# Shaping a nanobody against human NOM1

The target is a segment of human nucleolar MIF4G domain-containing protein 1 (NOM1). The site of interest combines helical surfaces with adjoining loops and offers a mixture of hydrophobic, polar and acidic side chains.

Target sequence: KKHVKGLLNRLSEPNMASISGQLEELYMAHSRKDMNDTLTSALMGACVTASAMPSRLMMEHVLLVSILHHTVGIEVGAHFLEAVVRKFDAIYKYGSEGKECDNLFTVIAHLYNFHVVQSLLIFDILKKLIGTFTEKDIELILLMLKNVGFSLRKDDALSLKELITEAQTKASGAGSEFQDQTRIRFMLETMLALKNND

Starting nanobody (VHH) sequence: EVQLVESGGGLVKPGGSLRLSCAASGSTFSSYAMAWFRQAPGKEREFVSAISYSGSTTYADSVKGRFTISRDNAKNSLYLQMNSLRAEDTAVYYCARGIPYLREAFDYWGQGTLVTVSS

This is the structural model for those sequences.
Amino acid sequence: KKHVKGLLNRLSEPNMASISGQLEELYMAHSRKDMNDTLTSALMGACVTASAMPSRLMMEHVLLVSILHHTVGIEVGAHFLEAVVRKFDAIYKYGSEGKECDNLFTVIAHLYNFHVVQSLLIFDILKKLIGTFTEKDIELILLMLKNVGFSLRKDDALSLKELITEAQTKASGAGSEFQDQTRIRFMLETMLALKNND
Amino acid sequence: EVQLVESGGGLVKPGGSLRLSCAASGSTFSSYAMAWFRQAPGKEREFVSAISYSGSTTYADSVKGRFTISRDNAKNSLYLQMNSLRAEDTAVYYCARGIPYLREAFDYWGQGTLVTVSS
Repeated sequence: KKHVKGLLNRLSEPNMASISGQLEELYMAHSRKDMNDTLTSALMGACVTASAMPSRLMMEHVLLVSILHHTVGIEVGAHFLEAVVRKFDAIYKYGSEGKECDNLFTVIAHLYNFHVVQSLLIFDILKKLIGTFTEKDIELILLMLKNVGFSLRKDDALSLKELITEAQTKASGAGSEFQDQTRIRFMLETMLALKNND
Repeated sequence: EVQLVESGGGLVKPGGSLRLSCAASGSTFSSYAMAWFRQAPGKEREFVSAISYSGSTTYADSVKGRFTISRDNAKNSLYLQMNSLRAEDTAVYYCARGIPYLREAFDYWGQGTLVTVSS
């Protein structure tokens, strides 16, 4: 347990192969359940915090999940994803502190970009944010689109078009509720640029 | 209980065509990615084609242009149209259901249907 945290604390792109190999050896020496519990807890603690995390470092941590998902087994990705979804539900119901939500969304974006999760997860999250349509939701939509928008269009252009239509409808009805329409307009412009491959 | 049942396999000459079907029961089919895999005698099971919940498709290089995956969500059915068949396509073909939200992860498999391509 402390050994896993130590490995993650040293993780970087140059030592990725060494650290993943050591974790694979630990998976062979211990129960899969204990290793999945320990690894997921350590990764969530490192990546989903109230503090800002450097973009490259977070990407490296999520890349490690993708590597182990493919070399050790799909249960690595499945276990981590379950924790991510539970954390999302908790944040959505009860709120979050500092950068916790932004960090979680960036983790989800990397899981998608590294081919661990399907586009369906991304679209389900975005539809939920469009449904509630708060100022924070708009910023989270922008954050997600910044990280995965091009990939979403490549994977499922029809669903992206439908999402944009939903966002346009919601934005037209929300004008009187917002004092500053600039971020809503920017969100819509960003979505239209993605649709048009700009 | 989820069950996947493949059908449509058989003997066909090189250059011929077959259409495989997979009937799914016990779950909401439309929410799941689905895939076809195959296993030739003495070889490892290999990916053939996948279709996402939204209809986006992917194919192994060895079958591109010859095979077409499709789904009919109203009938809870997955299809594989196989054209221009070759001897190396001889294998047991398996239908698989994707784990929700995960890519390339499958939790239910059918029993397989045999395709033999021979003169």

All structures and outcomes here come from computational prediction, and none has been measured experimentally. Numbering runs sequentially along each chain and follows no antibody scheme. Each step makes substitutions in the incumbent, the best nanobody so far.

## Step 1: Y53W

Tryptophan replaces Tyr53 in CDR2 of the starting design, which has no reliable placement on NOM1 from which to read contacts. Predicted affinity is essentially unchanged, and the start remains the incumbent. Trp53 hydrogen-bonds to target Ser119 and lies against Leu120, Phe123 and Ser159, so a large ring can fit here, though without evident benefit.

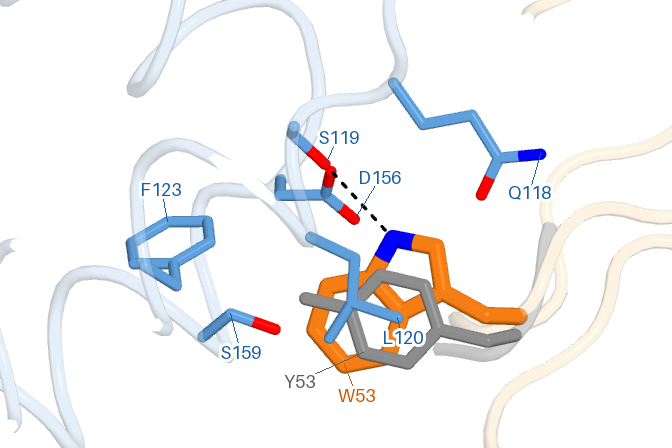
Y53W near target Ser119, Leu120, Phe123 and Ser159, with the old side chain gray, the new one orange and target residues blue. Dashes in these pictures mark polar contacts in a single prediction; only those that persist from model to model count as bonds in the text.

## Step 2: L102H, R103Y

In CDR3, Leu102 becomes histidine and Arg103 becomes tyrosine, again with no dependable prior contacts. Computed binding goes down, and both are discarded. The variant is also poorly placed, so contacts cannot explain the decline.

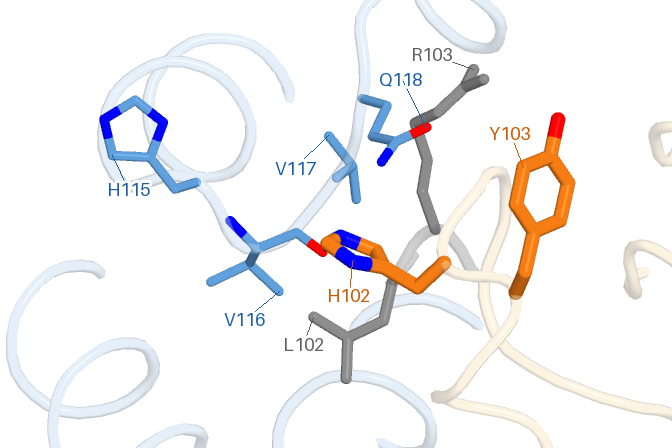
L102H and R103Y near target His115 through Gln118, with the old binder superposed on the new pose.

## Step 3: S27F, S30R, E104S

Two CDR1 serines become phenylalanine and arginine, while Glu104 in CDR3 shrinks to serine. None has an established partner beforehand. Predicted affinity increases, making this the incumbent.

The nanobody now has a defined pose, yet Phe27 and Arg30 make no consistent contact and Ser104 only grazes target Ile74. Removing the glutamate may help CDR3 settle, but the three effects cannot be separated.

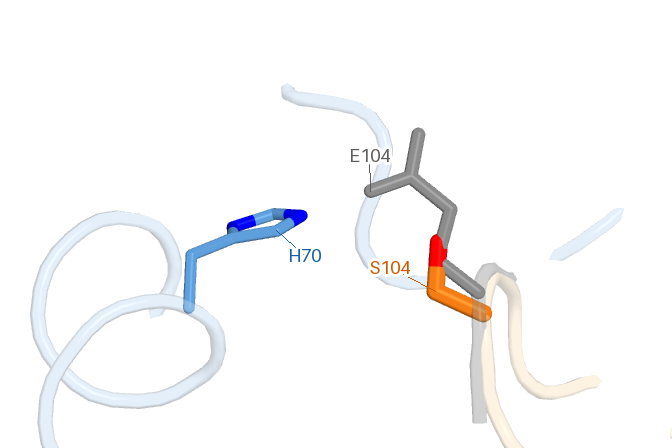
E104S beside target His70.

## Step 4: Y53S, L102F

Serine replaces Tyr53, which rests on target Leu120 and hydrogen-bonds to Asp156. Phenylalanine replaces Leu102, which sits against target Ala78 and Leu81 and bonds through its backbone to Gln118.

The pair is strongly disfavored by the calculation and is dropped. No reliable pose survives. Serine probably cannot reach as tyrosine does, and phenylalanine may crowd the helical surface; either could be responsible.

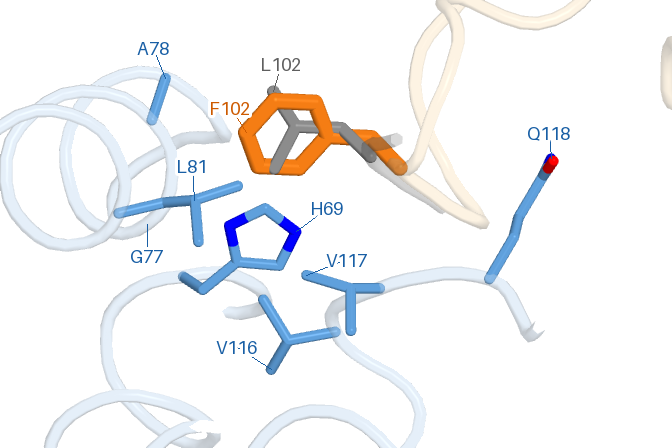
L102F among target Gly77, Ala78, Leu81, Val116 and Gln118.

## Step 5: R30S, S31R, A33S

In CDR1, Arg30, which has no stable partner, returns to serine. Ser31, brushing target Leu120, becomes arginine, and Ala33, brushing Gln118, becomes serine. Computed binding goes up slightly, and all three are kept.

Arg31 lies along target Leu120 and forms a salt bridge with Asp124, while Ser33 hydrogen-bonds to Gln118. The binder's Tyr53 also gains bonds to target Ser119 and the Leu120 backbone. Arginine plausibly suits this spot, offering an aliphatic stem to the leucine and a charged tip to the acid.

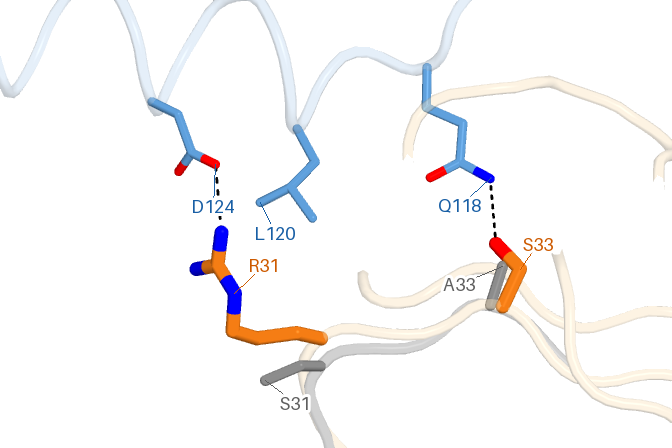
S31R and A33S with target Gln118, Leu120 and Asp124.

## Step 6: S104H

Histidine replaces Ser104, which now has no persistent contact. The calculation finds little difference, so serine stays. His104 skims target Ile74 and His115, and binder Ser56 gains a hydrogen bond to the target's Asp155 backbone. These additions are apparently too marginal to matter.

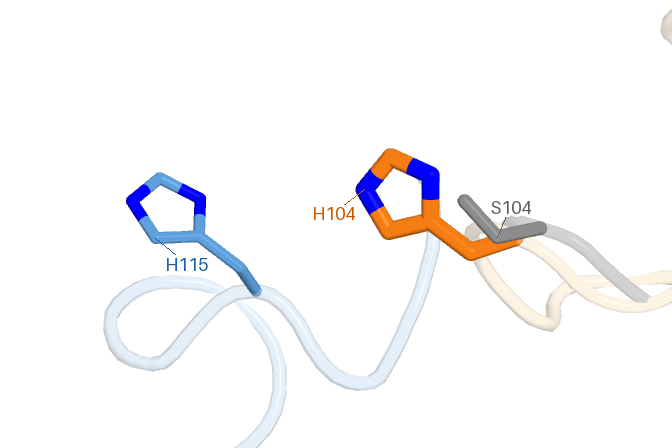
S104H beside target His115.

## Step 7: S33T, S52T

Two serines become threonine: Ser33, hydrogen-bonded to target Gln118, and Ser52, which has no regular partner. Predicted affinity holds level, and the incumbent stands.

Thr33 only grazes Gln118, and Thr52 remains unengaged. Binder Ser56 gains the bond to the target's Asp155 backbone, but Arg103 loses packing against target Val116 and Gln118 and a bond to the Val117 backbone. Gains and losses may cancel.

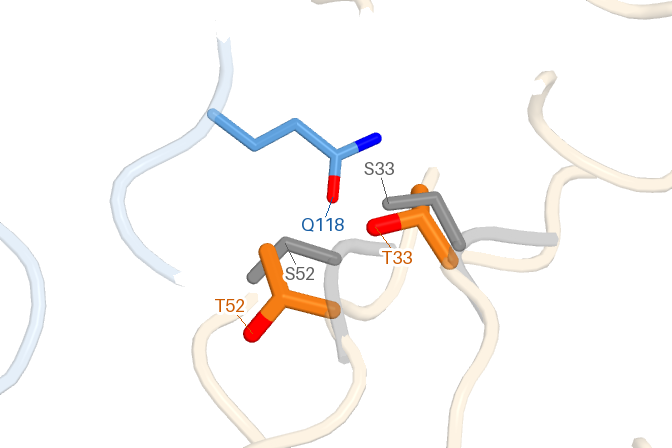
S33T and S52T with target Gln118.

## Step 8: Y53L, Y101M, R103V

Three binder residues become nonpolar and nonaromatic. Tyr53 contacts target Ser119, Leu120 and Asp156. Tyr101 pairs backbones with target Gln118, covers Leu120 and Leu121, and hydrogen-bonds to Asp124. Arg103 runs along target His115 through Gln118, pairs backbones with Val116 and forms a salt bridge with Asp155.

Computed binding drops sharply, and the variant is set aside. Its placement is uncertain. Hydrophobicity alone seems a poor replacement for side chains that both pack and make polar bonds.

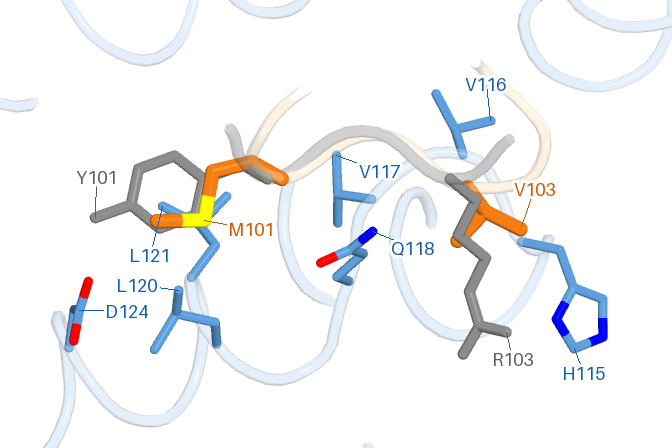
R103V and Y101M with target His115 through Gln118, Leu120, Leu121 and Asp124.

## Step 9: S33T, S52T, S104H

The substitutions of steps 6 and 7 are combined. Of the three serines, only Ser33 has a steady partner, target Gln118. The result is about even in silico, and nothing is carried forward.

Thr33 loses the hydrogen bond, and His104 lightly touches target His70, Ile74 and His115. Binder Ser56, Ile99 and Arg103 gain contacts with target Asp155, Ile74 and His69, respectively. Extra contacts evidently need not raise predicted affinity.

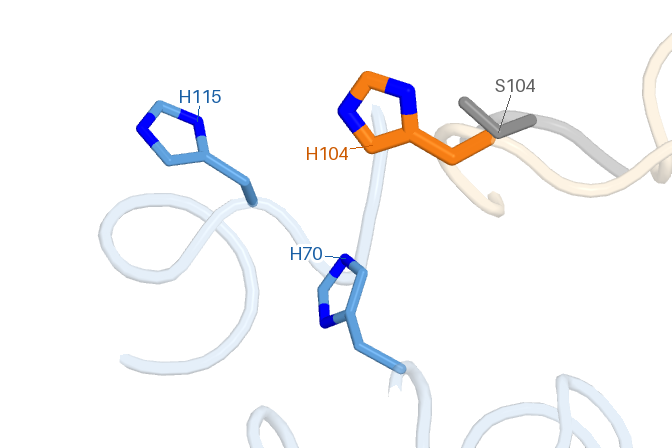
S104H with target His70 and His115.

## Step 10: Y53V, Y101N, R103M

Valine and asparagine replace the two tyrosines that meet target Leu120, and methionine replaces the arginine that reaches Asp155. Predicted affinity decreases greatly, leaving the incumbent in place.

The model cannot settle on a pose. Methionine keeps much of arginine's length without its charge, and asparagine is polar but has no ring. As in step 8, the original trio appears important, though individual shares are unknown.

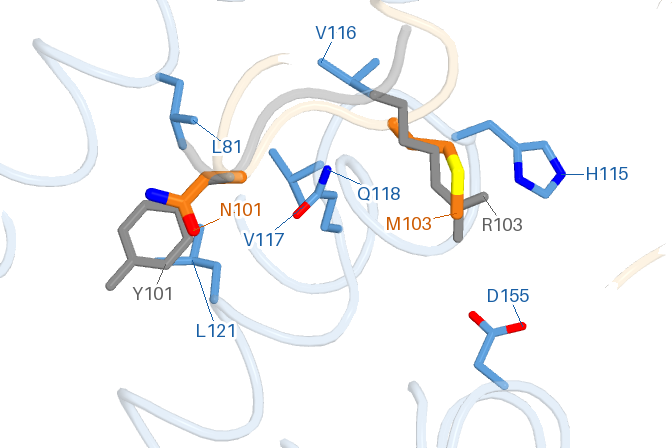
R103M and Y101N near target His115 through Gln118, Leu121 and Asp155.

## Step 11: S33T, S52T, K64E, G98A, P100M

The threonine pair comes with a charge reversal at framework Lys64 and substitutions at Gly98 and Pro100 in CDR3. Only Ser33 has a consistent contact beforehand, its bond to target Gln118. The variant slightly outperforms the incumbent in silico and replaces it.

This time Thr33 keeps the bond to Gln118, which also gains one from the backbone of binder Ile99. Ala98 grazes the same glutamine, and Met100 brushes target Leu81 and Leu120. Thr52 and Glu64 have no stable partners. Since the threonines alone were neutral, a small CDR3 adjustment is a plausible explanation.

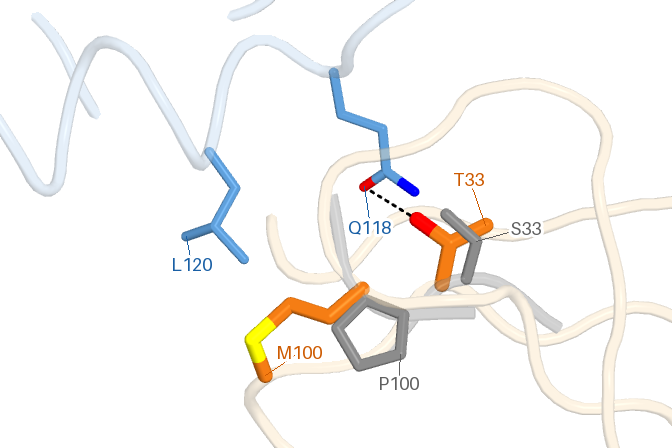
S33T and P100M with target Gln118 and Leu120.

## Step 12: A98G, I99L, S104D

Ala98, lightly touching target Gln118, reverts to glycine. Ile99, whose backbone bonds to that glutamine, becomes leucine, and the unengaged Ser104 becomes aspartate. Predicted affinity increases a little, and the set is adopted.

Leu99 retains the backbone bond, and Asp104 hydrogen-bonds to target His70. Binder Met100 now packs against target Leu120 and gains a backbone bond to Gln118 as Leu102 loses its own; Ser54 loses its bond to target Asp156. An acid is thus acceptable at 104, so the gain in step 3 was probably not simply charge removal.

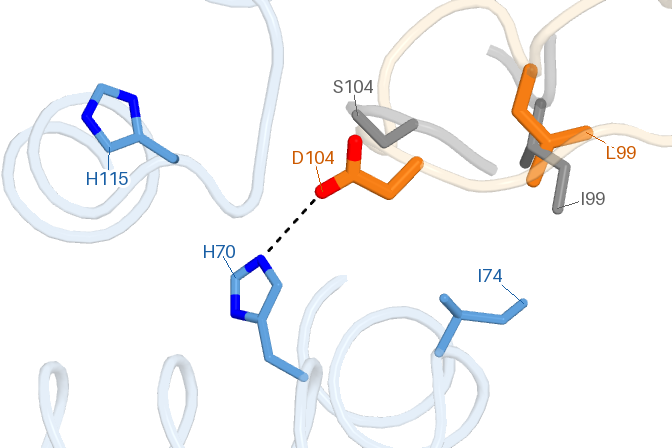
I99L and S104D with target His70, Ile74 and His115.

## Step 13: S56Y, L99I, Y108S

Tyrosine replaces Ser56, which just reaches target Asp155. Leu99, backbone-bonded to target Gln118, returns to isoleucine, and Tyr108, with no steady contact, becomes serine. Computed binding hardly moves, so the incumbent is retained.

Tyr56 lies against target Asp155 and Asp156 and bonds to the Ala157 backbone. However, binder residues 99 and 100 lose their backbone bonds to Gln118 while Leu102 regains one, suggesting an exchange of contacts with no net profit.

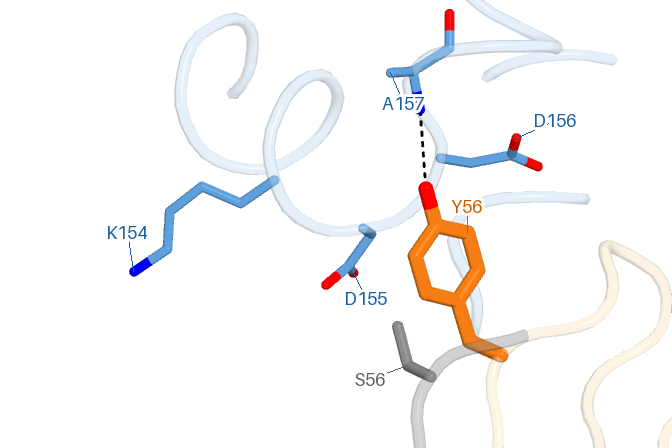
S56Y beside target Lys154, Asp155, Asp156 and Ala157.

## Step 14: R31W, Y53W

Tryptophans replace Arg31, salt-bridged to target Asp124, and Tyr53, bonded to target Ser119, Asp156 and the Leu120 backbone. The variant underperforms badly in silico and is rejected.

It has no trustworthy pose. Y53W alone was neutral, which casts suspicion on losing Arg31, but that comparison used a poorly placed parent. Two bulky rings near Leu120 might also crowd each other.

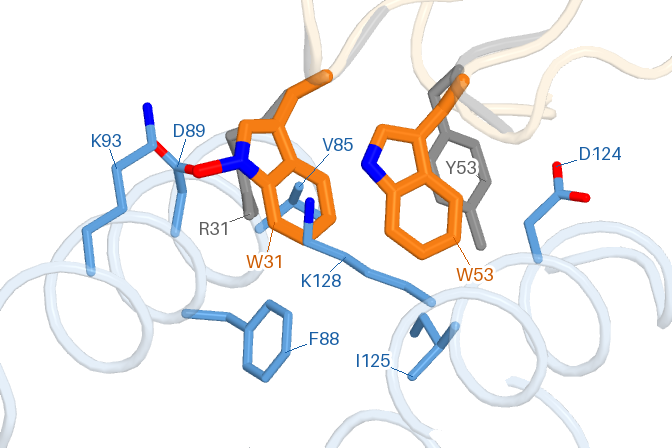
Y53W and R31W near target Phe88, Asp89, Asp124 and Lys128, with the old binder superposed on the new pose.

## Step 15: G98D, L99I, M100L

Gly98, without a regular partner, becomes aspartate. Leu99 and Met100, both backbone-bonded to target Gln118, become isoleucine and leucine; the methionine also rests on Leu120. The calculation disfavors the set, and it is not kept.

Asp98 hydrogen-bonds to Gln118, but residues 99 and 100 retain only glancing contacts. Binder Arg31 loses its packing on Leu120, and Tyr53 trades its bonds to target Ser119 and Leu120 for one to Ser159. The aspartate may be nudging neighboring loops out of position.

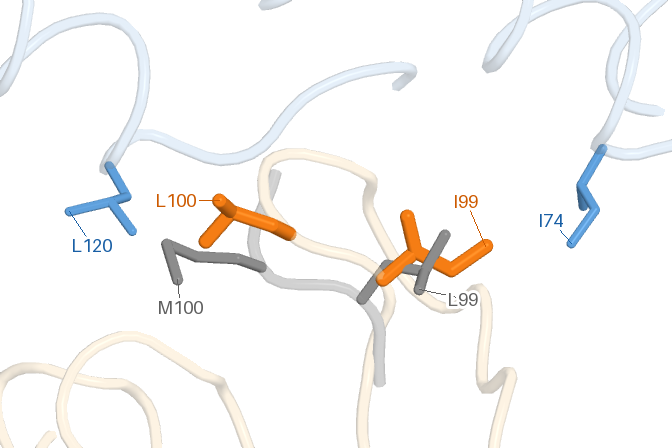
M100L and L99I with target Ile74 and Leu120.

## Step 16: F27R, L99I, M100I

Arginine replaces the unengaged Phe27, and isoleucines replace Leu99 and Met100, the pair whose backbones bond to target Gln118. The calculation slightly favors this variant, which becomes the incumbent.

Arg27 finds no stable partner, Ile99 grazes target Ile74, and Ile100 grazes Leu81 and Leu120. Both backbone bonds disappear, as does the packing of binder Leu102 against target Gly77. The contacts do not account for the gain.

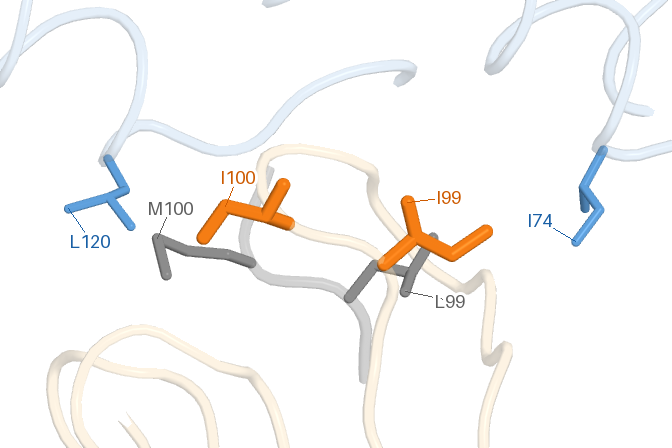
M100I and L99I with target Ile74 and Leu120.

## Step 17: Y101W, L102W

Tryptophan replaces both Tyr101, which engages target Gln118, Leu120, Leu121 and Asp124, and Leu102, which nestles against Ala78, Leu81 and Val116. Computed binding goes down steeply, and neither is retained.

The pose becomes unreliable. Together with step 4, this suggests limited room at position 102, although neither step changes that residue alone.

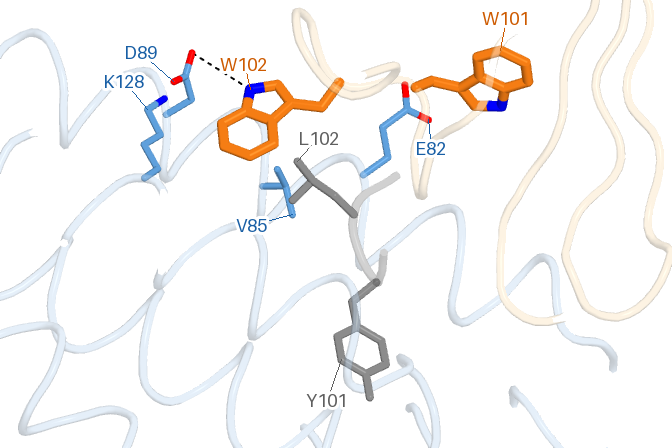
L102W and Y101W near target Glu82, Val85, Asp89 and Lys128, with the old binder superposed on the new pose.

## Step 18: R27F, A105S, Y108V

Ala105, resting on target Ile74, becomes serine. Arg27 and Tyr108, neither in steady contact, become phenylalanine and valine. Predicted affinity stays about the same, as does the choice of incumbent.

Ser105 keeps the Ile74 contact and adds a hydrogen bond to target His69, while binder Ile99 also settles against Ile74. The new bond may merely repay the cost of taking a hydroxyl out of water.

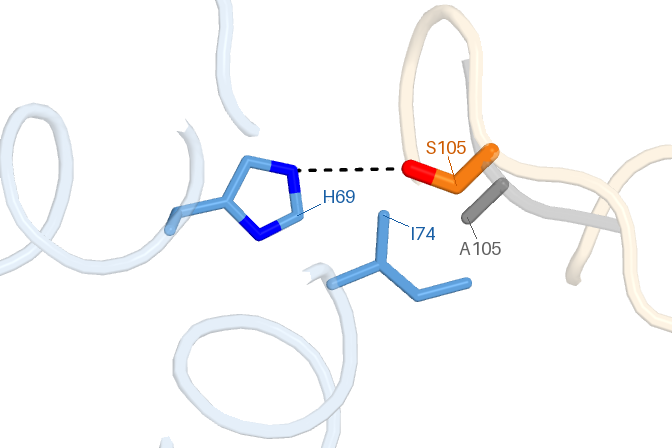
A105S with target His69 and Ile74.

## The resulting design

The best design overall comes from step 16. It far outperforms the start in silico, although its predicted interface is only moderately confident. Its net substitutions are S27R, S31R, A33T, S52T, K64E, P100I and E104D.

Final sequence: EVQLVESGGGLVKPGGSLRLSCAASGRTFSRYTMAWFRQAPGKEREFVSAITYSGSTTYADSVEGRFTISRDNAKNSLYLQMNSLRAEDTAVYYCARGIIYLRDAFDYWGQGTLVTVSS

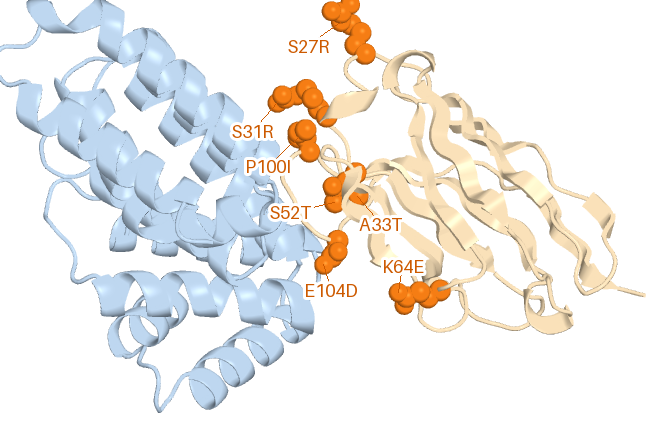
The whole final complex, with NOM1 pale blue, the nanobody pale orange and side chains that differ from the start as orange spheres.

## What NOM1 wants from a binder

The predictions favor a CDR3 that pairs its backbone with target Val116 and Gln118 and presents three side chains inherited from the start. Tyr101 supplies a ring for target Leu120 and Leu121 and a hydrogen bond to Asp124. Leu102 fits a medium aliphatic group against target Ala78, Leu81 and Val116. Arg103 follows the target loop and brings a positive charge to Asp155. Beside them, a small residue at 105 covers target Ile74.

In the other binder loops, the calculation favors arginine at 31 for target Asp124 and a small hydroxyl side chain at 33 for Gln118. Tyrosine at 53 packs and bonds around target Ser119 and Leu120, with binder Ser54 against Asp156. Binder positions 27, 52, 56 and 108 appear more permissive.

The predictions argue against replacing the tyrosines and Arg103 with smaller or purely nonpolar residues, and against rings at 31 or 102, though all this evidence comes from combined substitutions. Added peripheral hydrogen bonds often leave computed binding unchanged, so preserving the contacts around target Gln118 and Leu120 comes first.